# Shaping a minibinder against a methyltransferase DNA-binding domain

The surface this binder covers is a short helix bearing a tryptophan and a tyrosine, the loop that follows it, and an acidic stretch near the end of the chain. It belongs to a methylated-DNA-[protein]-cysteine S-methyltransferase DNA binding domain-containing protein from Enterococcaceae.

Target sequence: MNPFYQEVYELVAKVPYGKVVSYSQISWYLGKLNQARAVGRAMKYSPSHLPAHRVVRADGVLVGPSAETRRAALIAEGVFFKPNGSVDMKACSWQIPDDAFKECT

Starting minibinder, 77 residues: SSPFMERIERNLRQAIEQGMSDEEFARELARHITSRQLSRIADELERLGGGPGEDALLWRAVPLVRAELMAAAEAAQ

Predicted starting complex, target first:
Amino acid sequence: MNPFYQEVYELVAKVPYGKVVSYSQISWYLGKLNQARAVGRAMKYSPSHLPAHRVVRADGVLVGPSAETRRAALIAEGVFFKPNGSVDMKACSWQIPDDAFKECT
Amino acid sequence: SSPFMERIERNLRQAIEQGMSDEEFARELARHITSRQLSRIADELERLGGGPGEDALLWRAVPLVRAELMAAAEAAQ
Repeated sequence: MNPFYQEVYELVAKVPYGKVVSYSQISWYLGKLNQARAVGRAMKYSPSHLPAHRVVRADGVLVGPSAETRRAALIAEGVFFKPNGSVDMKACSWQIPDDAFKECT
Repeated sequence: SSPFMERIERNLRQAIEQGMSDEEFARELARHITSRQLSRIADELERLGGGPGEDALLWRAVPLVRAELMAAAEAAQ
């Protein structure tokens, strides 16, 4: 497996219930500045057990054919949406801890 | 140094490699850090030699990021 994809998946697995992260947040956290598209590619192939619905665009927009299913899942978790249909990122974005990978072993 | 500062430095190195402007880097940084974290960066830069010499892009970005964060807070009212 691509090591970058593995890092993306390990981080996504830690996103708490009722919180979201953006593709750009993941890119930033992993030290891959401006690589949100590469994160998106990794998520396209993500394992089915991962909470992929918790990964959204930085503007809170849900994209792709599964957008409605993901919206329903996020609503069920208590995630707030703005009137325009995007996720309220200010209210619901997870601030990824500096030490998220602290317990790697 | 701390995992937080290591992440800042890695992203700074990437920004320099990509030729980002001060404004572009400041906007990007403002999307990923809080005001408290920005203060940690400023404090660390002061500690490392009293100024912007070695990390000129990051030092120039600090006031720009502060302005971005203040603007975002006002818009949220």

At the start, binder helix 1 runs past the target's D98, Y29, W28 and L33, while helix 2 lies against its S24, W28 and L33. From helix 3, binder R40 forms a salt bridge with target D98.

Every structure and outcome here comes from a computer model's assessment of the interface, not from measurement. Each round makes one or more changes to the parent, the best binder so far, and is judged against it.

## Helix 1 opposite target Y29 and D98

Problem: What does R7E, a charge reversal in helix 1, do?

Solution: Predicted binding is greatly reduced. In the parent, R7 forms a salt bridge with target D98, rests against and hydrogen bonds to Y29, and bonds to the backbone of both. The variant cannot be placed reliably, plausibly because glutamate cannot donate those hydrogen bonds and would repel D98. The parent stays.

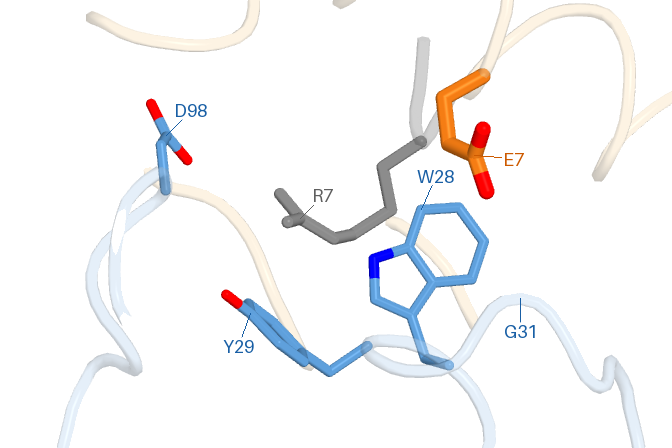
R7E overlaid on the parent's pose, with the old side chain gray, the new one orange, and target W28, Y29, G31 and D98 blue. Dashes in these pictures mark polar contacts in a single prediction; only those that persist from model to model count as bonds in the text.

Problem: How do R7Y and Q14N in helix 1 fare with A73V in helix 4?

Solution: They sharply reduce predicted binding and are dropped. Tyrosine lacks the charge that pairs R7 with target D98, and asparagine is shorter than Q14, which touches target L33. Binder A73 has no steady contact. The variant's position is uncertain, and no single change can be blamed.

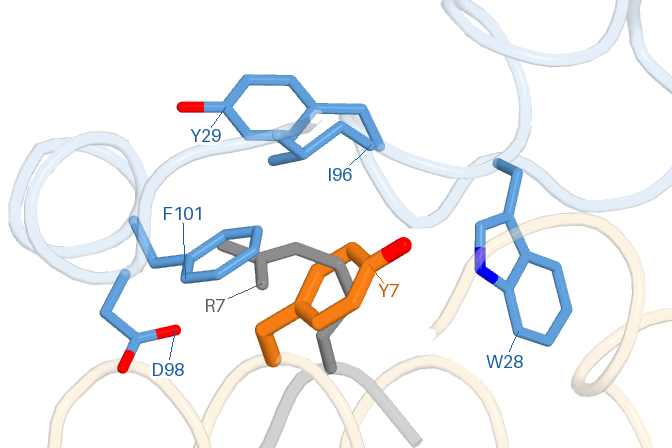
R7Y beside target W28, Y29, I96, D98 and F101.

Problem: What follows from R7D and N11R in helix 1, plus L29I in helix 2?

Solution: Predicted binding is much reduced, with no dependable pose, so the parent stands. Besides R7's contacts, the set disturbs binder N11 and L29, which both lean on target W28, with N11 also bonding to its backbone. An arginine one turn along the helix does not rescue this combination.

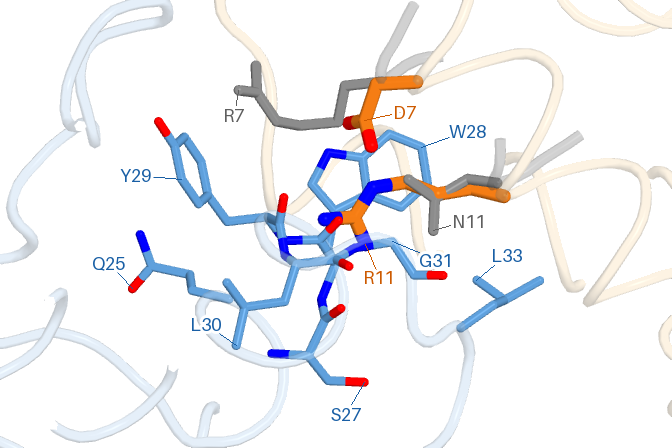
R7D and N11R overlaid on the parent's pose, near target W28, Y29, G31 and L33.

Problem: What happens with P3I, R7K and N11D, all in helix 1?

Solution: Predicted binding is strongly reduced, and the set is discarded. The model finds no convincing placement. Lysine keeps R7's charge but may not reproduce its spread of hydrogen bonds, while aspartate lacks the amide donor with which N11 can bond to the backbone of target W28. Binder P3 only grazes target D98. Any of these changes could contribute.

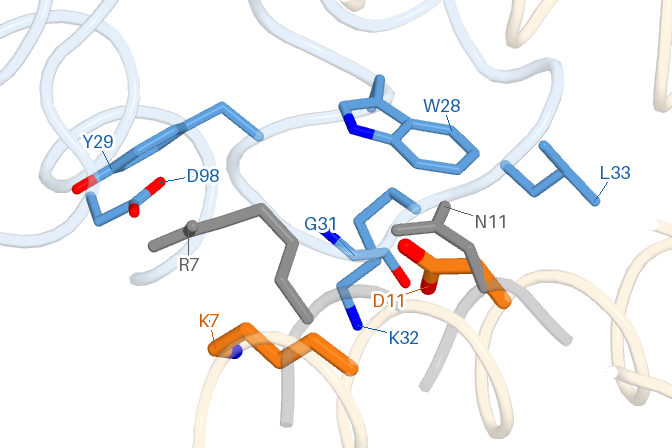
R7K and N11D overlaid on the parent's pose, among target W28, Y29, L33 and D98.

## Helix 2 opposite target S24, W28 and L33

Problem: How does E28F, an aromatic ring for an acid in helix 2, affect the design?

Solution: Predicted binding is greatly reduced. Binder E28 lies against target L33, which might seem a good partner for phenylalanine, yet the variant has no trustworthy pose. The rigid ring may fit poorly where a flexible, polar side chain sits, though the contacts do not settle this. E28 stays.

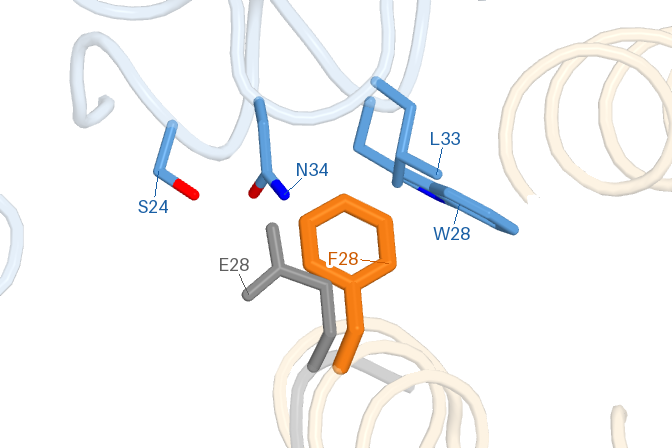
E28F with target S24, W28, L33 and N34.

Problem: What comes of pairing F4N in helix 1 with H32W in helix 2?

Solution: The pair heavily reduces predicted binding and is set aside. In the parent, F4 touches target D98 and H32 nestles against target S24 and W28. The variant's contacts are uncertain, so lost surface at position 4 and crowding at position 32 both remain possible causes.

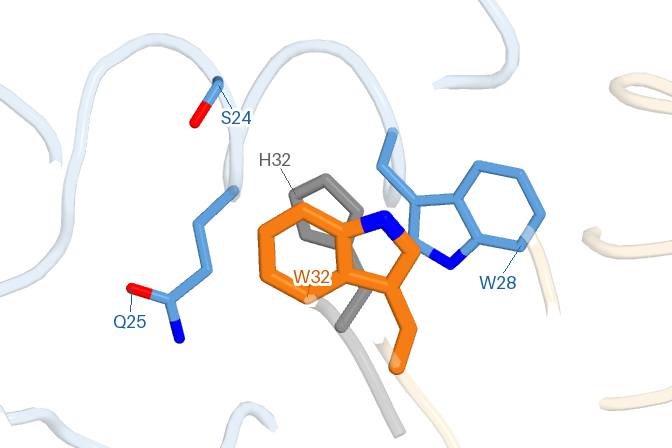
H32W next to target S24, Q25 and W28.

Problem: Where do Q14L in helix 1, E28W in helix 2 and A76V in helix 4 lead?

Solution: Predicted binding is far reduced, and the starting design remains the parent. Binder Q14 and E28 both contact target L33, whereas A76 has no lasting contact. No clear pose emerges. The result echoes E28F and fits a poor tolerance for rings there, but tryptophan is not tested alone.

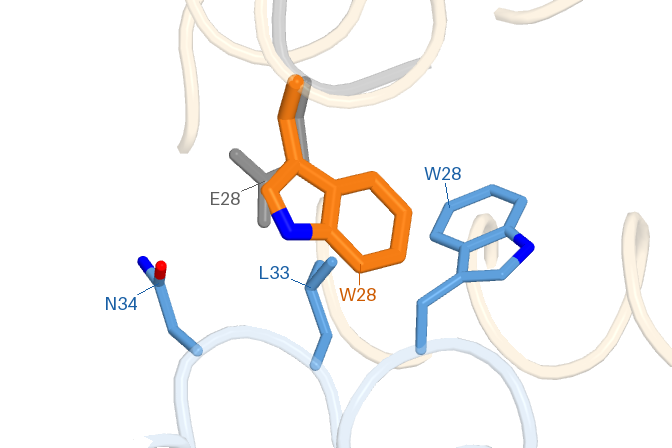
E28W overlaid on the parent's pose, by target W28, L33 and N34.

## Along the face of helix 1

Problem: What is the effect of P3L and Q14M, toward opposite ends of helix 1?

Solution: Predicted binding is greatly improved, and this becomes the parent. Where P3 only brushes target D98, L3 rests against D99 and K102. M14 trades glutamine's contact with target L33 for K32 and Q35. Elsewhere, binder N11 gains packing and a backbone hydrogen bond with target L33, and binder M20 reaches target N34.

Nonpolar side chains can lie along the carbon stems of polar residues, which may seat the helix more snugly here. The credit belongs to the pair.

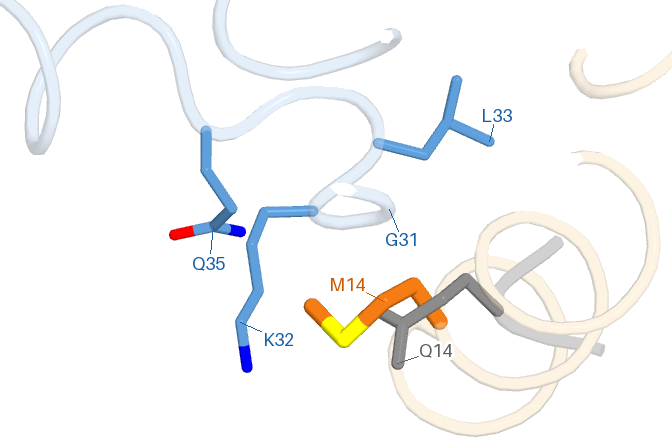
Q14M among target G31, K32, L33 and Q35.

Problem: How does this parent respond to R7Y alone?

Solution: Predicted binding is sharply reduced, so R7 is retained. The arginine still bonds to target Y29 and D98 and also touches W28, while the tyrosine variant finds no settled position. With the change isolated, it appears that a ring and a hydroxyl cannot replace arginine's charge and hydrogen bonding.

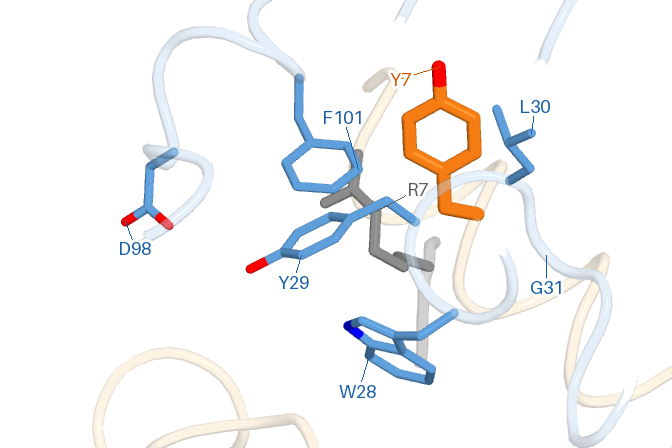
R7Y with target W28, Y29, L30, G31, D98 and F101.

Problem: What does Q18L do at the end of helix 1?

Solution: Predicted binding is improved, and L18 is carried forward. Q18 hydrogen bonds to target N34 and the backbone of L33, whereas leucine only skims L33, N34 and Q35. The contacts alone do not explain the gain. Hydrogen bonds at an exposed rim compete with water, so these may have been worth little.

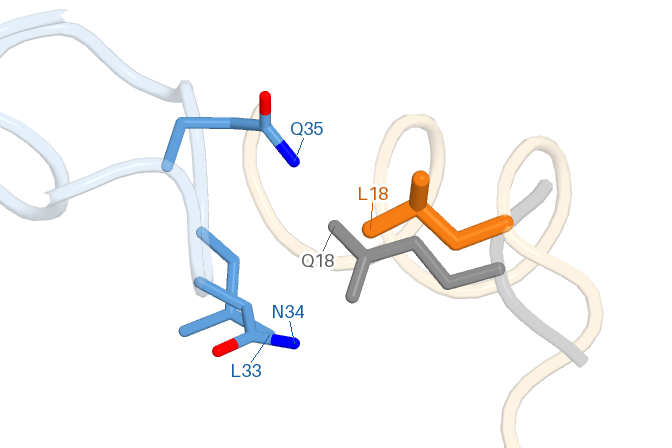
Q18L near target L33, N34 and Q35.

Problem: What if R7L in helix 1 accompanies E28H and H32P in helix 2?

Solution: Predicted binding is much reduced, and the parent is kept. Leucine cannot make R7's polar links to target Y29 and D98. The other changes replace side chains touching target L33, S24 and W28, and proline tends to disrupt helices. The variant cannot be placed with confidence, and these possible causes stay entangled.

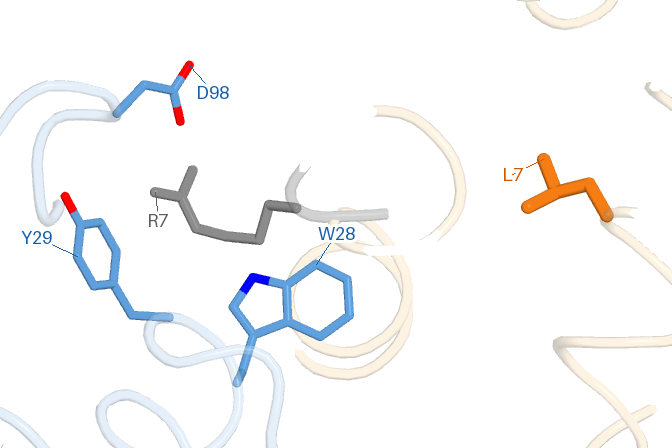
R7L overlaid on the parent's pose, facing target W28, Y29 and D98.

## Around target W28 and the neighbouring loop

Problem: How do the loop changes I33F and P52E fare with A61V in helix 4?

Solution: Together they improve predicted binding and give the next parent. Binder I33 touches target W28, while F33 spans both W28 and Y29. Positions 52 and 61 have no steady contact before or after, so aromatic packing is the likeliest explanation, although it is not isolated.

The pose also shifts. Binder F4 gains contact with target Y29 and D98 as binder L3 leaves D98 and D99. Binder R7 moves off target W28 and forms a salt bridge with target E7.

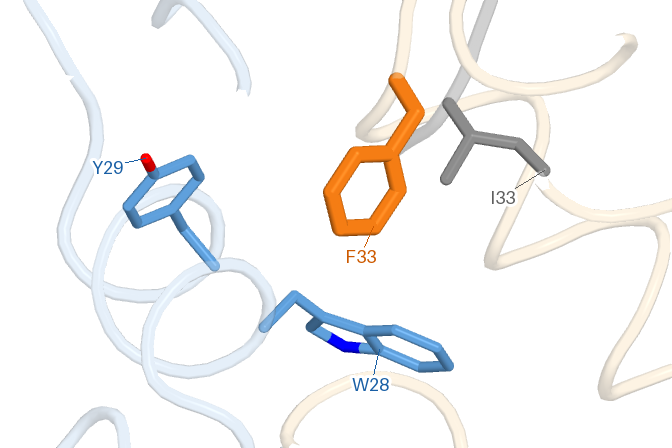
I33F beside target W28 and Y29, with the old binder overlaid on the new pose.

Problem: What does F33K do at that same loop position?

Solution: It greatly reduces predicted binding, leaving no reliable pose. F33 lies against the rings of target W28 and Y29, and lysine would bring a charge there while offering less flat, nonpolar surface. That reading also fits the tolerance for isoleucine. F33 remains.

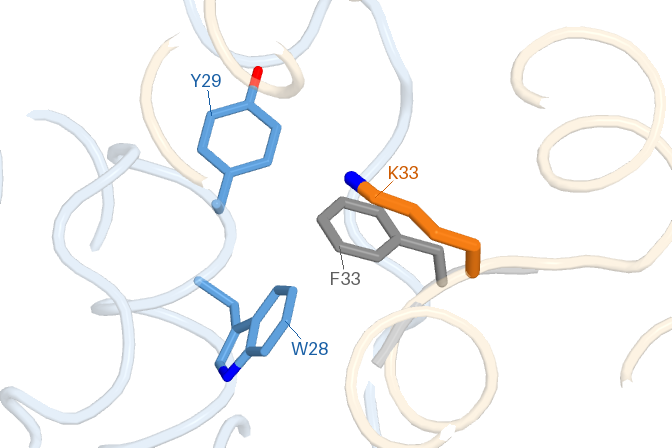
F33K with target W28 and Y29.

Problem: How does E28L in helix 2 compare with the parent?

Solution: Predicted binding is reduced, and E28 is kept. In the shifted pose, glutamate and leucine both touch target W28. With leucine, binder M20 gains contact with target L33 while binder F25 loses it. That exchange may be unfavorable, and as with E28F, a more hydrophobic side chain brings no benefit.

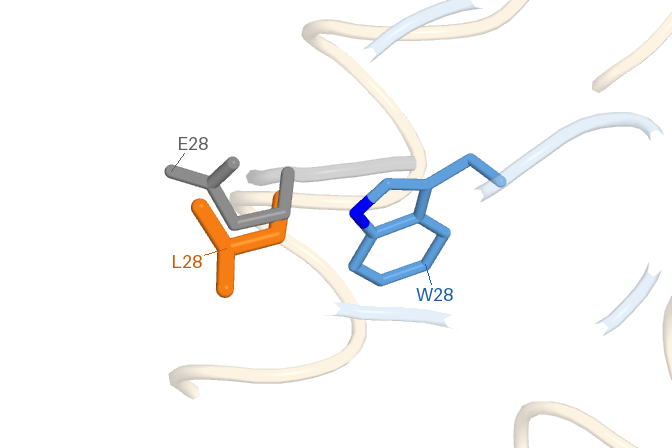
E28L against target W28.

Problem: What results from N11L and M14R in helix 1 with Q37E in helix 3?

Solution: Predicted binding is strongly reduced, and none is adopted. Binder N11 hydrogen bonds to the target backbone at W28, K32 and L33, which a leucine side chain cannot do. M14 rests on target K32 and L33, where arginine could meet charge repulsion. Q37 bonds to the backbone of target I96, and glutamate lacks its donor. With the variant's placement unresolved, each is only a candidate cause.

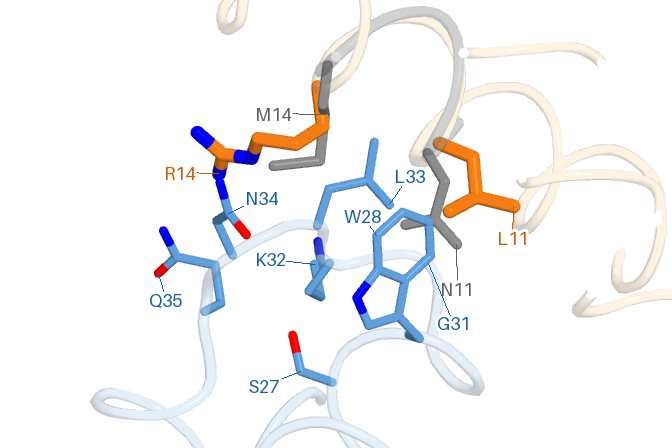
N11L and M14R along target W28, G31, K32, L33 and Q35.

Problem: What is the outcome of F25N in helix 2?

Solution: Predicted binding is reduced by a wide margin, so F25 stays. Its ring covers target W28 and L33, whereas the asparagine variant has no well-defined pose. A small polar side chain probably leaves this hydrophobic patch poorly filled, and it may also loosen the binder's own core.

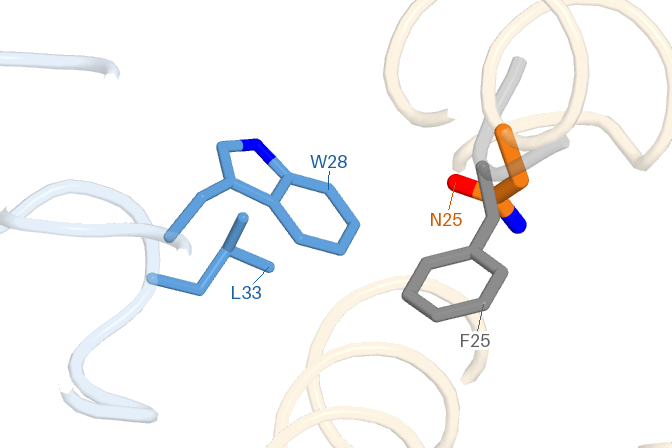
F25N beside target W28 and L33.

## The polar edges of the site

Problem: What happens when R7L and R10Y in helix 1 join R36Y in helix 3?

Solution: Predicted binding is greatly reduced, and the parent holds. Binder R7 pairs with target E7, R10 bonds to the target backbone at L30 and G31, and R36 pairs with target D98. The variant yields no credible placement, plausibly because it strips positive charge from both sides of the site. The share of each arginine is unknown.

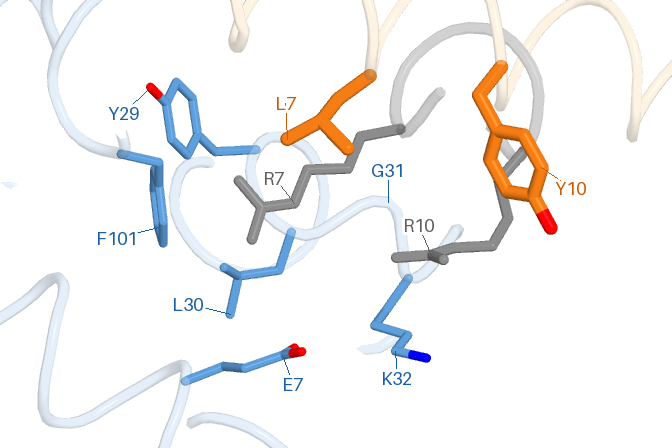
R7L and R10Y near target E7, L30, G31 and F101.

Problem: How does R7T in helix 1 fare with E28W and H32Y in helix 2?

Solution: The set sharply reduces predicted binding and is not kept. Threonine is short and uncharged, so it cannot replace R7's salt bridge with target E7. Binder E28 and H32 both touch target W28, and H32 hydrogen bonds to target S24. Larger rings may crowd that corner, but the pose is uncertain and the effects cannot be separated.

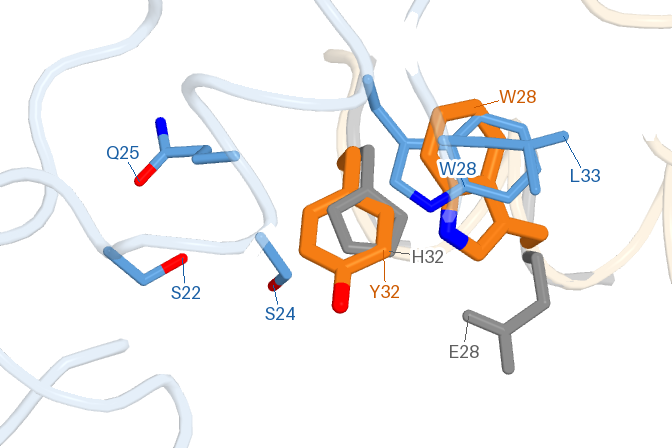
H32Y and E28W overlaid on the parent's pose, by target S24, Q25, W28 and L33.

## The whole interface

The best design overall carries P3L, Q14M, Q18L, I33F, P52E and A61V. Its predicted binding is greatly improved over the start, and its interface is modelled with confidence.

Final sequence: SSLFMERIERNLRMAIELGMSDEEFARELARHFTSRQLSRIADELERLGGGEGEDALLWRVVPLVRAELMAAAEAAQ

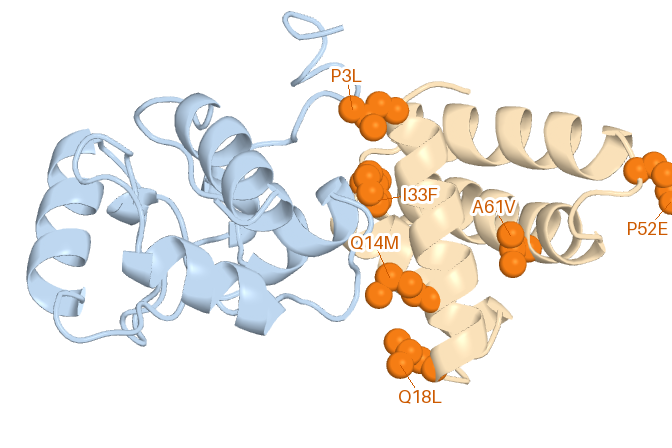
The final complex, with the target pale blue, the binder pale orange, and side chains that differ from the start as orange spheres.

The predictions favor a hydrophobic cover over target W28, Y29 and L33, supplied by binder F4, F25, L29 and F33. The evidence is clearest at positions 25 and 33, where a single polar replacement greatly reduces predicted binding. Along helix 1, they favor leucine at 18, and leucine at 3 together with methionine at 14.

Around that cover, they favor specific polar side chains, above all arginine at binder position 7. Every variant lacking it fares far worse, though only glutamate and tyrosine are tested alone. Binder R10, N11 and Q37 bond to the target backbone, H32 bonds to target S24, and R36 and R40 pair with target D98. Support for these comes only from modelled contacts and, for most, combined changes.

The predictions argue against removing the charge at binder position 7, making 25 or 33 polar, or replacing E28 with a hydrophobic side chain, even though it borders the target's hydrophobic patch.